# A nanobody against ribosomal protein eL31

A helix-borne tryptophan was the most distinctive residue of this site on eL31, a protein of the large ribosomal subunit in bilaterian animals. The site also held aliphatic side chains, lysines and arginines. The structures and binding changes described here were computational predictions, not observations.

Target sequence: MAKPKGERKGKSAINEVVTREYTVNLHKRLHGVGFKKRAPRAIKEIRKFAEKQMGTPDVRVDTRLNKFLWSKGVRNVPFRVRVRLSRRRNDDEDSAHKLFTLVTYVPVASIKGLQTENVDASQE

Starting nanobody: EVQLVESGGGLVQPGGSLRLSCAASGYTVSDFYDGWYRQAPGKGREFVAAILDGGSTGYADSVKGRFTISRDNSKNTVYLQMNSLRAEDTAVYYCAAFDLDDDDLDYWGQGTQVTVSS

A model of the two together, with the target as the first chain:
């Protein structure tokens, strides 16, 4: 009897909605990348990182994060960036994926000493 | 074989506009990073604009607010709308397609001349 699993409400679906903050080391991830490709590669690396951490192929990079990564031109990408990864339900029924991950920029005065933190998923 | 064919260059007065096109074949524009670079006489190639497979765009500071990159996936074509042109925009403009994961996999067009003359 192959009854599709219905969506469950409550805490048992914690993997579906989660928010975490990470510091991404772009300097390391861009090692050896040609100067003409560094900012675009940084965005690709951020998307790959988010997909790996959150398990969703649908990754959306927030406009402020994009602006920050391009802020010093194509070649001079900031060494590190603090990001917030938020896995959310996709309200668009036309989407190929039920979940997506939004990557947002977390402005910090200093990145040194920041660690990965799990932000409470019950909040937006 | 990958081919990139630029068009739309020419002579224009300062303050004028041009639209460059880059027709791509042999690859799908949404699978690569696509961009525009330019080279003025006696200078190296410099970045102008890029559009990534997710639709994010980036611009050199010197062209922000004046140039717009776009892509038409149905025509496999990348565009650069250049407004408010200045003498310092004079250069050969190249479209390029890059595999972001492989520095050795770069494709370049032949270039199209843009001349902004006062």
């Amino acid at each position: 009897m192959a009854k599709p699993k219905g969506e469950r409400k409550g805490k048992s679906a914690i993997n579906e909605v989660v928010t975490r903050e990470y510091t991404v080391n772009l300097h390391k991830r861009l090692h050896g990348v040609g100067f003409k490709k560094r900012a675009p590669r940084a965005i690709k690396e951020i998307r790959k990182f988010a997909e790996k951490q959150m398990g969703t192929p649908d990754v959306r990079v927030d406009t402020r994060l994009n602006k920050f990564l391009w802020s010093k031109g194509v070649r001079n990408v900031p060494f590190r960036v603090r990001v917030r990864l938020s896995r959310r339900r996709n309200d668009d029924e036309d989407s190929a994926h039920k979940l997506f991950t939004l990557v947002t920029y977390v402005p910090v005065a200093s990145i040194k000493g920041l660690q990965t933190e799990n932000v409470d998923a019950s909040q937006e | 074989e990958v081919q990139l064919v630029e068009s739309g260059g020419g002579l224009v007065q300062p303050g004028g506009s041009l639209r460059l096109s880059c027709a791509a074949s042999g690859y799908t524009v949404s699978d690569f990073y696509d961009g525009w670079y330019r080279q003025a006489p006696g200078k190296g190639r410099e970045f102008v604009a890029a559009i990534l497979d997710g639709g994010s765009t980036g611009y050199a500071d010197s062209v922000k607010g004046r140039f717009t990159i776009s892509r038409d996936n149905s025509k496999n074509t990348v565009y650069l709308q250049m407004n408010s042109l200045r003498a310092e925009d004079t250069a050969v403009y190249y479209c390029a397609a890059f595999d972001l994961d492989d520095d050795d996999l770069d494709y370049w067009g032949q270039g199209t001349q843009v001349t902004v003359s006062s």

Numbering runs sequentially along each chain, without an antibody scheme. Initially, the binder's framework Phe47 and CDR2 Ala50 rested against the target's Trp70, while CDR3 aspartates paired with target lysines and Arg41. Each variant was made from, and compared with, the best design so far, called the incumbent.

## 1. Positions 56 and 98

When glutamate in place of Ser56 (CDR2) and leucine in place of Phe98 (CDR3) were modeled, the complex was stabilized. Serine had only grazed the target's Ile43 and Asn66. Glutamate packed against both and Val61, and took over the salt bridge to target Arg47 from the binder's Asp53. Leucine gave up most of phenylalanine's contact with target Lys36 and Lys37. Neither edit was tested alone, and both were carried forward.

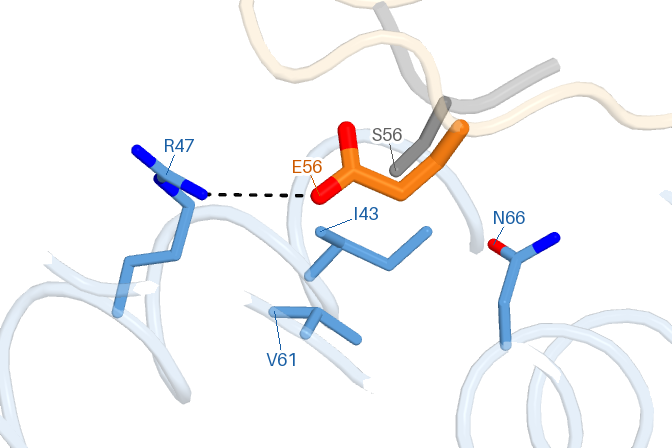
Glutamate (orange) in place of Ser56 (gray), with target Ile43, Arg47, Val61 and Asn66 (blue). In every panel, a dashed line is a polar contact in that particular model; some don't hold up in repeat predictions, and the text doesn't count them.

## 2. Positions 52 and 56

Carrying alanine in place of Leu52 and phenylalanine in place of Glu56, the complex appeared far less stable in the prediction. No reliable binding arrangement emerged. Losing leucine's hydrophobic contact with target Pro40 and Ile43, or glutamate's pairing with Arg47, could have been responsible.

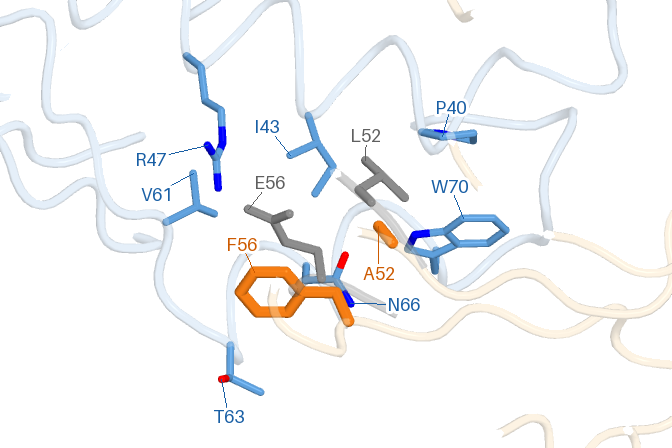
Alanine in place of Leu52 and phenylalanine in place of Glu56, near target Pro40, Ile43 and Arg47.

## 3. Position 105

With alanine in place of Leu105, the variant was predicted to bind about as strongly as the incumbent. Neither side chain at this CDR3 position touched the target consistently, which probably explained the indifference.

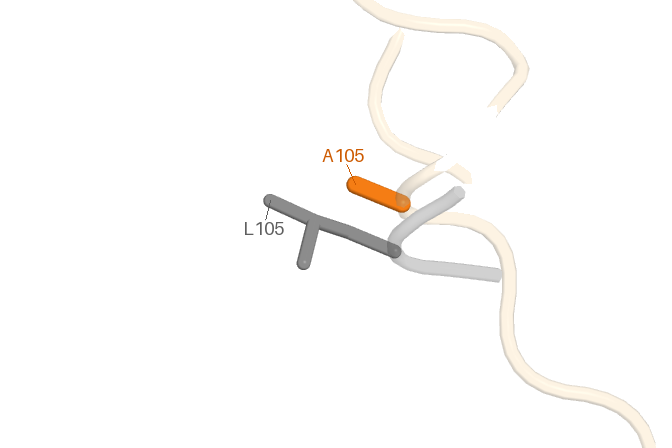
Alanine in place of Leu105, with no target residue close enough to draw.

## 4. Position 100

The variant with isoleucine in place of Leu100 probably bound about equally, according to the model. Isoleucine kept this CDR3 position against target Pro40, Arg41 and Lys44, but lost the Lys37 contact and a backbone hydrogen bond to Arg41. Those details seemed to matter little.

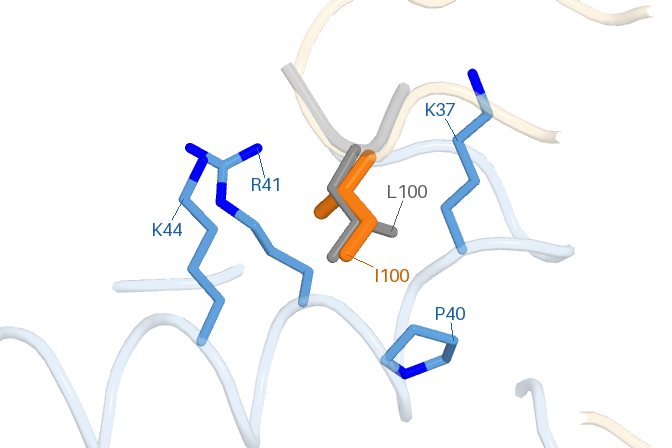
Isoleucine in place of Leu100, beside target Lys37, Pro40, Arg41 and Lys44.

## 5. Position 52

When methionine in place of Leu52 was modeled, stability was essentially unaffected. The longer, flexible side chain still covered target Pro40 and Ile43 and also reached Trp70. With no gain from that reach, leucine stayed.

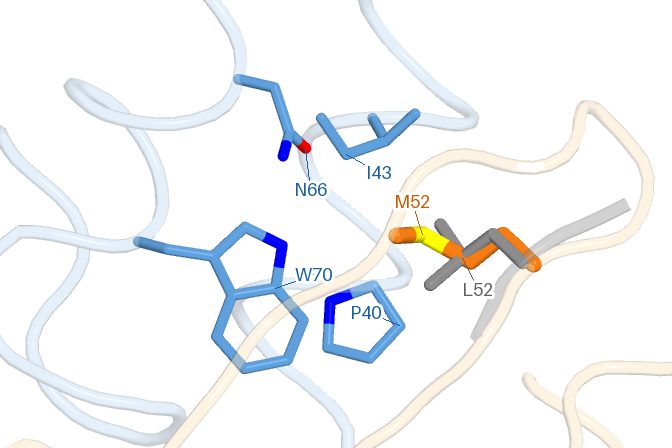
Methionine in place of Leu52, beside target Pro40, Ile43 and Trp70.

## 6. Positions 52 and 58

With glycine in place of Leu52 and arginine in place of Gly58, the modeled complex appeared far less stable and had no dependable geometry. Glycine removed the side chain that had covered target Pro40 and Ile43. Arginine added bulk and positive charge where the binder had skimmed target Trp70. Either could have disrupted the fit.

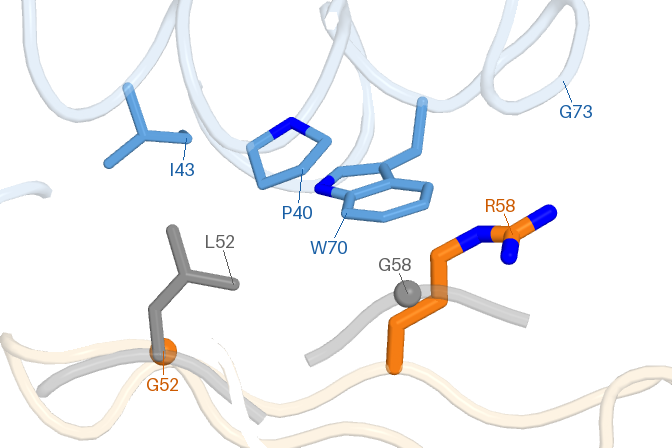
Glycine in place of Leu52 and arginine in place of Gly58, near target Pro40, Ile43 and Trp70.

## 7. Positions 54 and 56

Predicted binding was weaker than the incumbent's with glutamate in place of Gly54 and phenylalanine in place of Glu56. Glu54 formed a salt bridge with target Arg47, which glycine had hardly reached. Phe56 kept contact with target Val61 and Asn66 but lost Ile43 and Arg47. Supplying the charge from another position was apparently insufficient in this pairing.

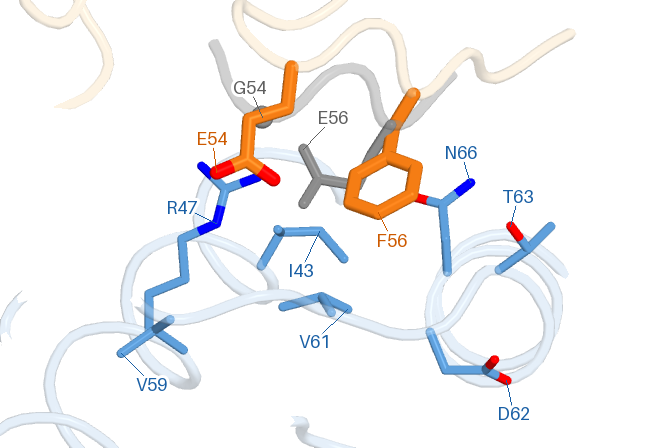
Glutamate in place of Gly54 and phenylalanine in place of Glu56, near target Ile43, Arg47, Val61 and Asn66.

## 8. Position 98

The variant with valine in place of Leu98 was expected to bind about equally. Valine sat against target Lys37, which leucine had only brushed, but the closer contact brought no evident benefit. Leucine was retained.

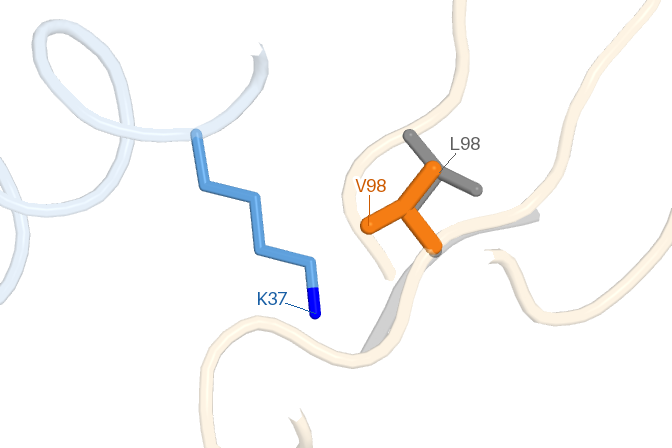
Valine in place of Leu98, beside target Lys37.

## 9. Positions 56 and 57

Modeling tyrosine in place of Glu56 and arginine in place of Thr57 stabilized the complex. Tyrosine gave up the salt bridge but packed against target Ile43, Arg47, Val61 and Asn66, and its hydroxyl hydrogen-bonded to the backbone of Val61, in a strand. Arginine preserved threonine's main-chain bond to Asn66, and the binder's Tyr33 gained contact with target Lys37. The contacts pointed toward tyrosine, although this variant could not separate the edits. Both were carried forward.

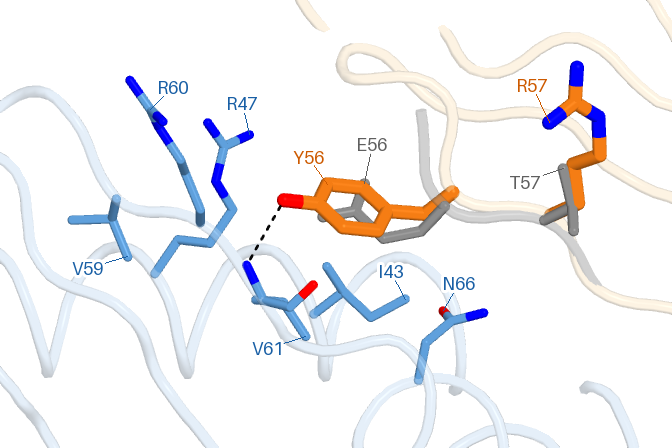
Tyrosine in place of Glu56 and arginine in place of Thr57, near target Ile43, Arg47, Val61 and Asn66.

## 10. Position 56

Carrying phenylalanine in place of Tyr56, the computed complex appeared far less stable than the incumbent. It could no longer be positioned with confidence. Only the hydroxyl had been removed, suggesting that a ring here needed its polar anchor to the target's Val61 backbone.

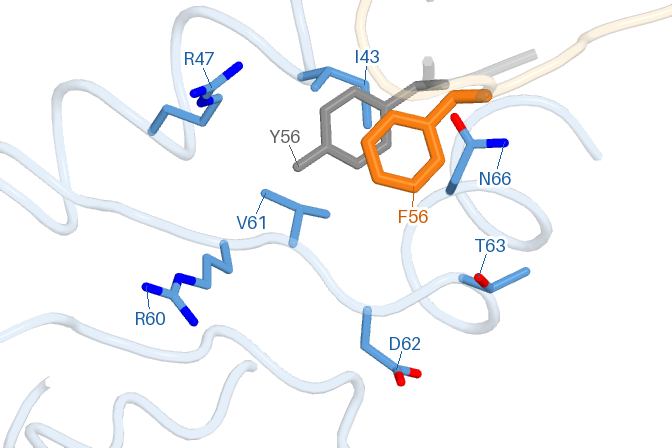
Phenylalanine in place of Tyr56, near target Ile43, Arg47, Val61 and Asn66.

## 11. Position 29

With serine in place of Val29, the variant was predicted to bind more strongly and became the incumbent. Neither residue at this CDR1 position made steady target contact. Elsewhere, the binder's Asp102 gained a backbone hydrogen bond to target Lys37, while its Tyr37 lost a bond to the backbone of target Lys36. This exchange did not clearly explain the gain.

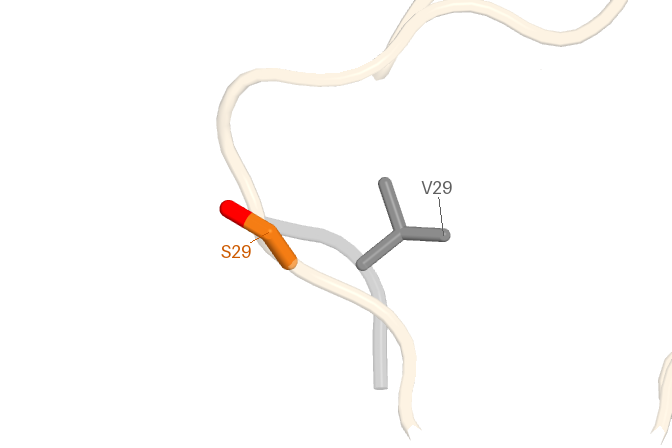
Serine in place of Val29, with no target residue close enough to draw.

## 12. Positions 50 and 101

The variant with proline in place of Ala50 and tyrosine in place of Asp101 probably bound far worse, by the model's estimate. Proline still touched target Trp70, though it may have strained the binder's backbone. Tyrosine lay against target Arg41 but could not replace aspartate's salt bridges to Arg41 and Lys44. The binder's Asp31 also lost its pairing with Lys44, and Asp102 its bond to Lys37. Lost charge complementarity was a plausible but unisolated cause.

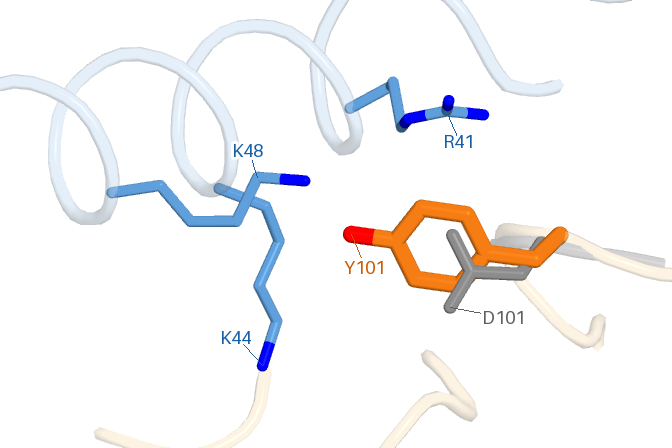
Tyrosine in place of Asp101, near target Arg41, Lys44 and Lys48.

## 13. Positions 58 and 59

When tyrosine in place of Gly58 and asparagine in place of Tyr59 were modeled, the complex was greatly destabilized. Both original residues had skimmed target Trp70; Tyr58 now pressed against it, while Asn59 made no lasting contact. The binder's Tyr33 and Leu52 also met Trp70, but Tyr33 lost its bond to target Lys36, and Leu52 left Pro40 and Ile43. Added bulk may have pushed the interface out of register.

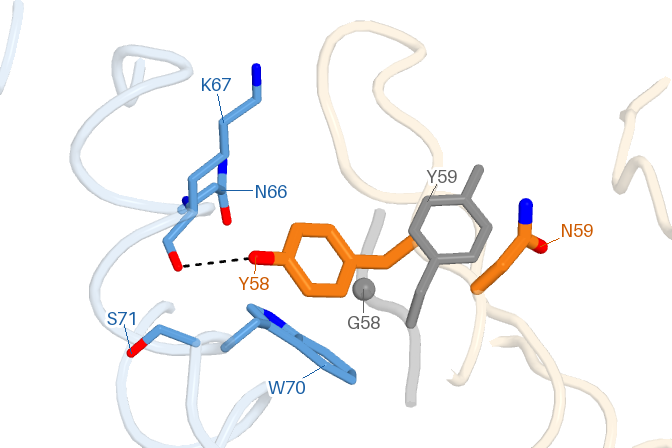
Tyrosine in place of Gly58 and asparagine in place of Tyr59, near target Asn66 and Trp70.

## 14. Position 100

Carrying isoleucine in place of Leu100, now in the updated background, the modeled complex appeared about as stable as the incumbent. Isoleucine packed on target Pro40 and Arg41, losing leucine's Lys44 contact and backbone bond to Arg41. The salt bridge from binder Asp31 to Lys44 also disappeared at no apparent cost. Leucine stayed.

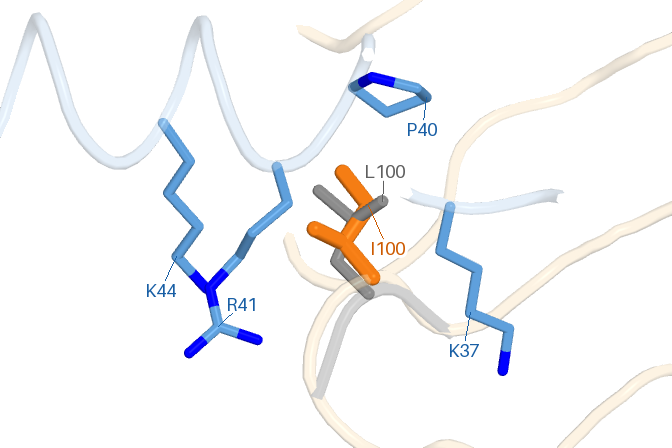
Isoleucine in place of Leu100, near target Pro40, Arg41 and Lys44.

## 15. Positions 56 and 58

Predicted binding was far weaker with phenylalanine in place of Tyr56 and arginine in place of Gly58. The model found no convincing placement. Removing the hydroxyl that bonded to target Val61 had been as damaging alone, so arginine's own effect beside target Trp70 remained unknown.

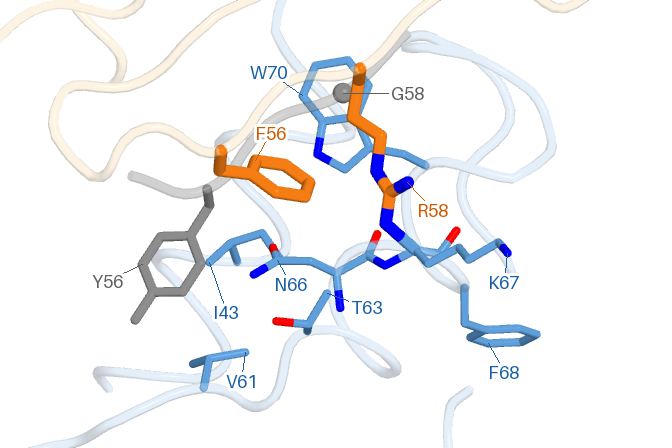
Phenylalanine in place of Tyr56 and arginine in place of Gly58, near target Val61, Asn66 and Trp70.

## 16. Positions 57 and 98

The variant with threonine in place of Arg57 and phenylalanine in place of Leu98 was expected to bind about equally, and the incumbent stood. Threonine kept the main-chain bond to target Asn66, phenylalanine added target Lys37 to leucine's Lys36 contact, and binder Asp31 again lost its salt bridge. Both edits restored starting residues, so unless their effects canceled, position 56 probably accounted for the gains in variants 1 and 9.

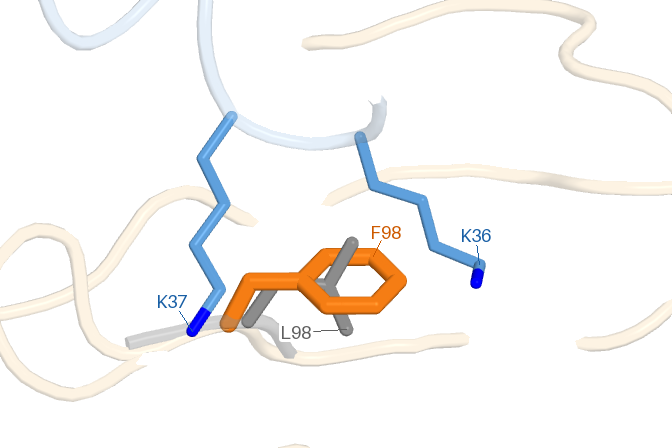
Phenylalanine in place of Leu98, beside target Lys36 and Lys37.

## 17. Positions 52 and 56

When methionine in place of Leu52 and serine in place of Tyr56 were modeled, the complex was destabilized. Methionine preserved contact with target Pro40 and Ile43. Serine hydrogen-bonded to target Asn66 and Trp70, but lacked tyrosine's broad packing and its bond to Val61. Since methionine alone had been neutral earlier, serine was the likelier cause.

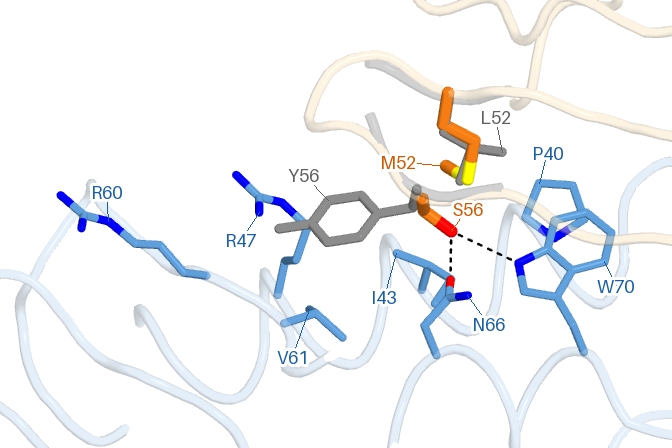
Methionine in place of Leu52 and serine in place of Tyr56, near target Pro40, Ile43, Val61, Asn66 and Trp70.

## The final design and the target's preferences

Variant 11 was the best overall, with a confidently modeled interface and far better predicted binding than the start. It carried serine in place of Val29, tyrosine in place of Ser56, arginine in place of Thr57 and leucine in place of Phe98.

Final nanobody: EVQLVESGGGLVQPGGSLRLSCAASGYTSSDFYDGWYRQAPGKGREFVAAILDGGYRGYADSVKGRFTISRDNSKNTVYLQMNSLRAEDTAVYYCAALDLDDDDLDYWGQGTQVTVSS

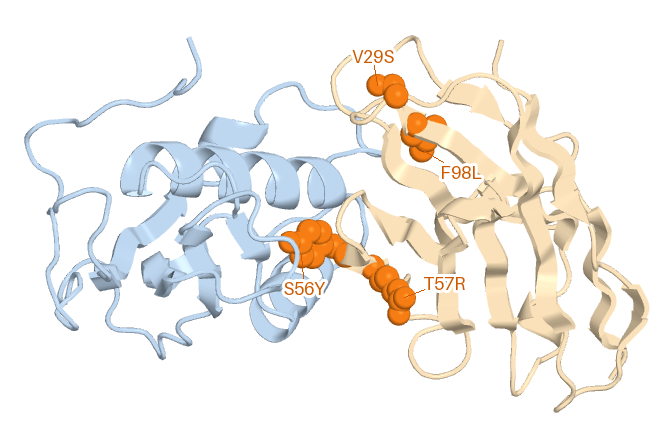
The final complex, with the target pale blue, the binder pale orange and side chains differing from the start as orange spheres.

The predictions favored tyrosine at binder position 56 most clearly, its ring against target Ile43 and Arg47 and its hydroxyl on the Val61 backbone. They favored leucine or methionine at 52 to cover target Pro40 and Ile43, and acidic CDR3 residues, notably Asp101, facing the target's basic side chains. Binder Phe47 and Ala50 covered target Trp70, while binder Tyr33, Tyr37 and Trp108 met target Lys36; these aromatics were never varied. Ser29 helped for unclear reasons, and binder positions 57, 98, 100 and 105 tolerated the alternatives tried.

Phenylalanine at 56 was the clearest thing to avoid. The predictions also disfavored variants with a tiny residue at 52, bulk at 58, or proline at 50 with tyrosine at 101, although those edits were only tested in pairs.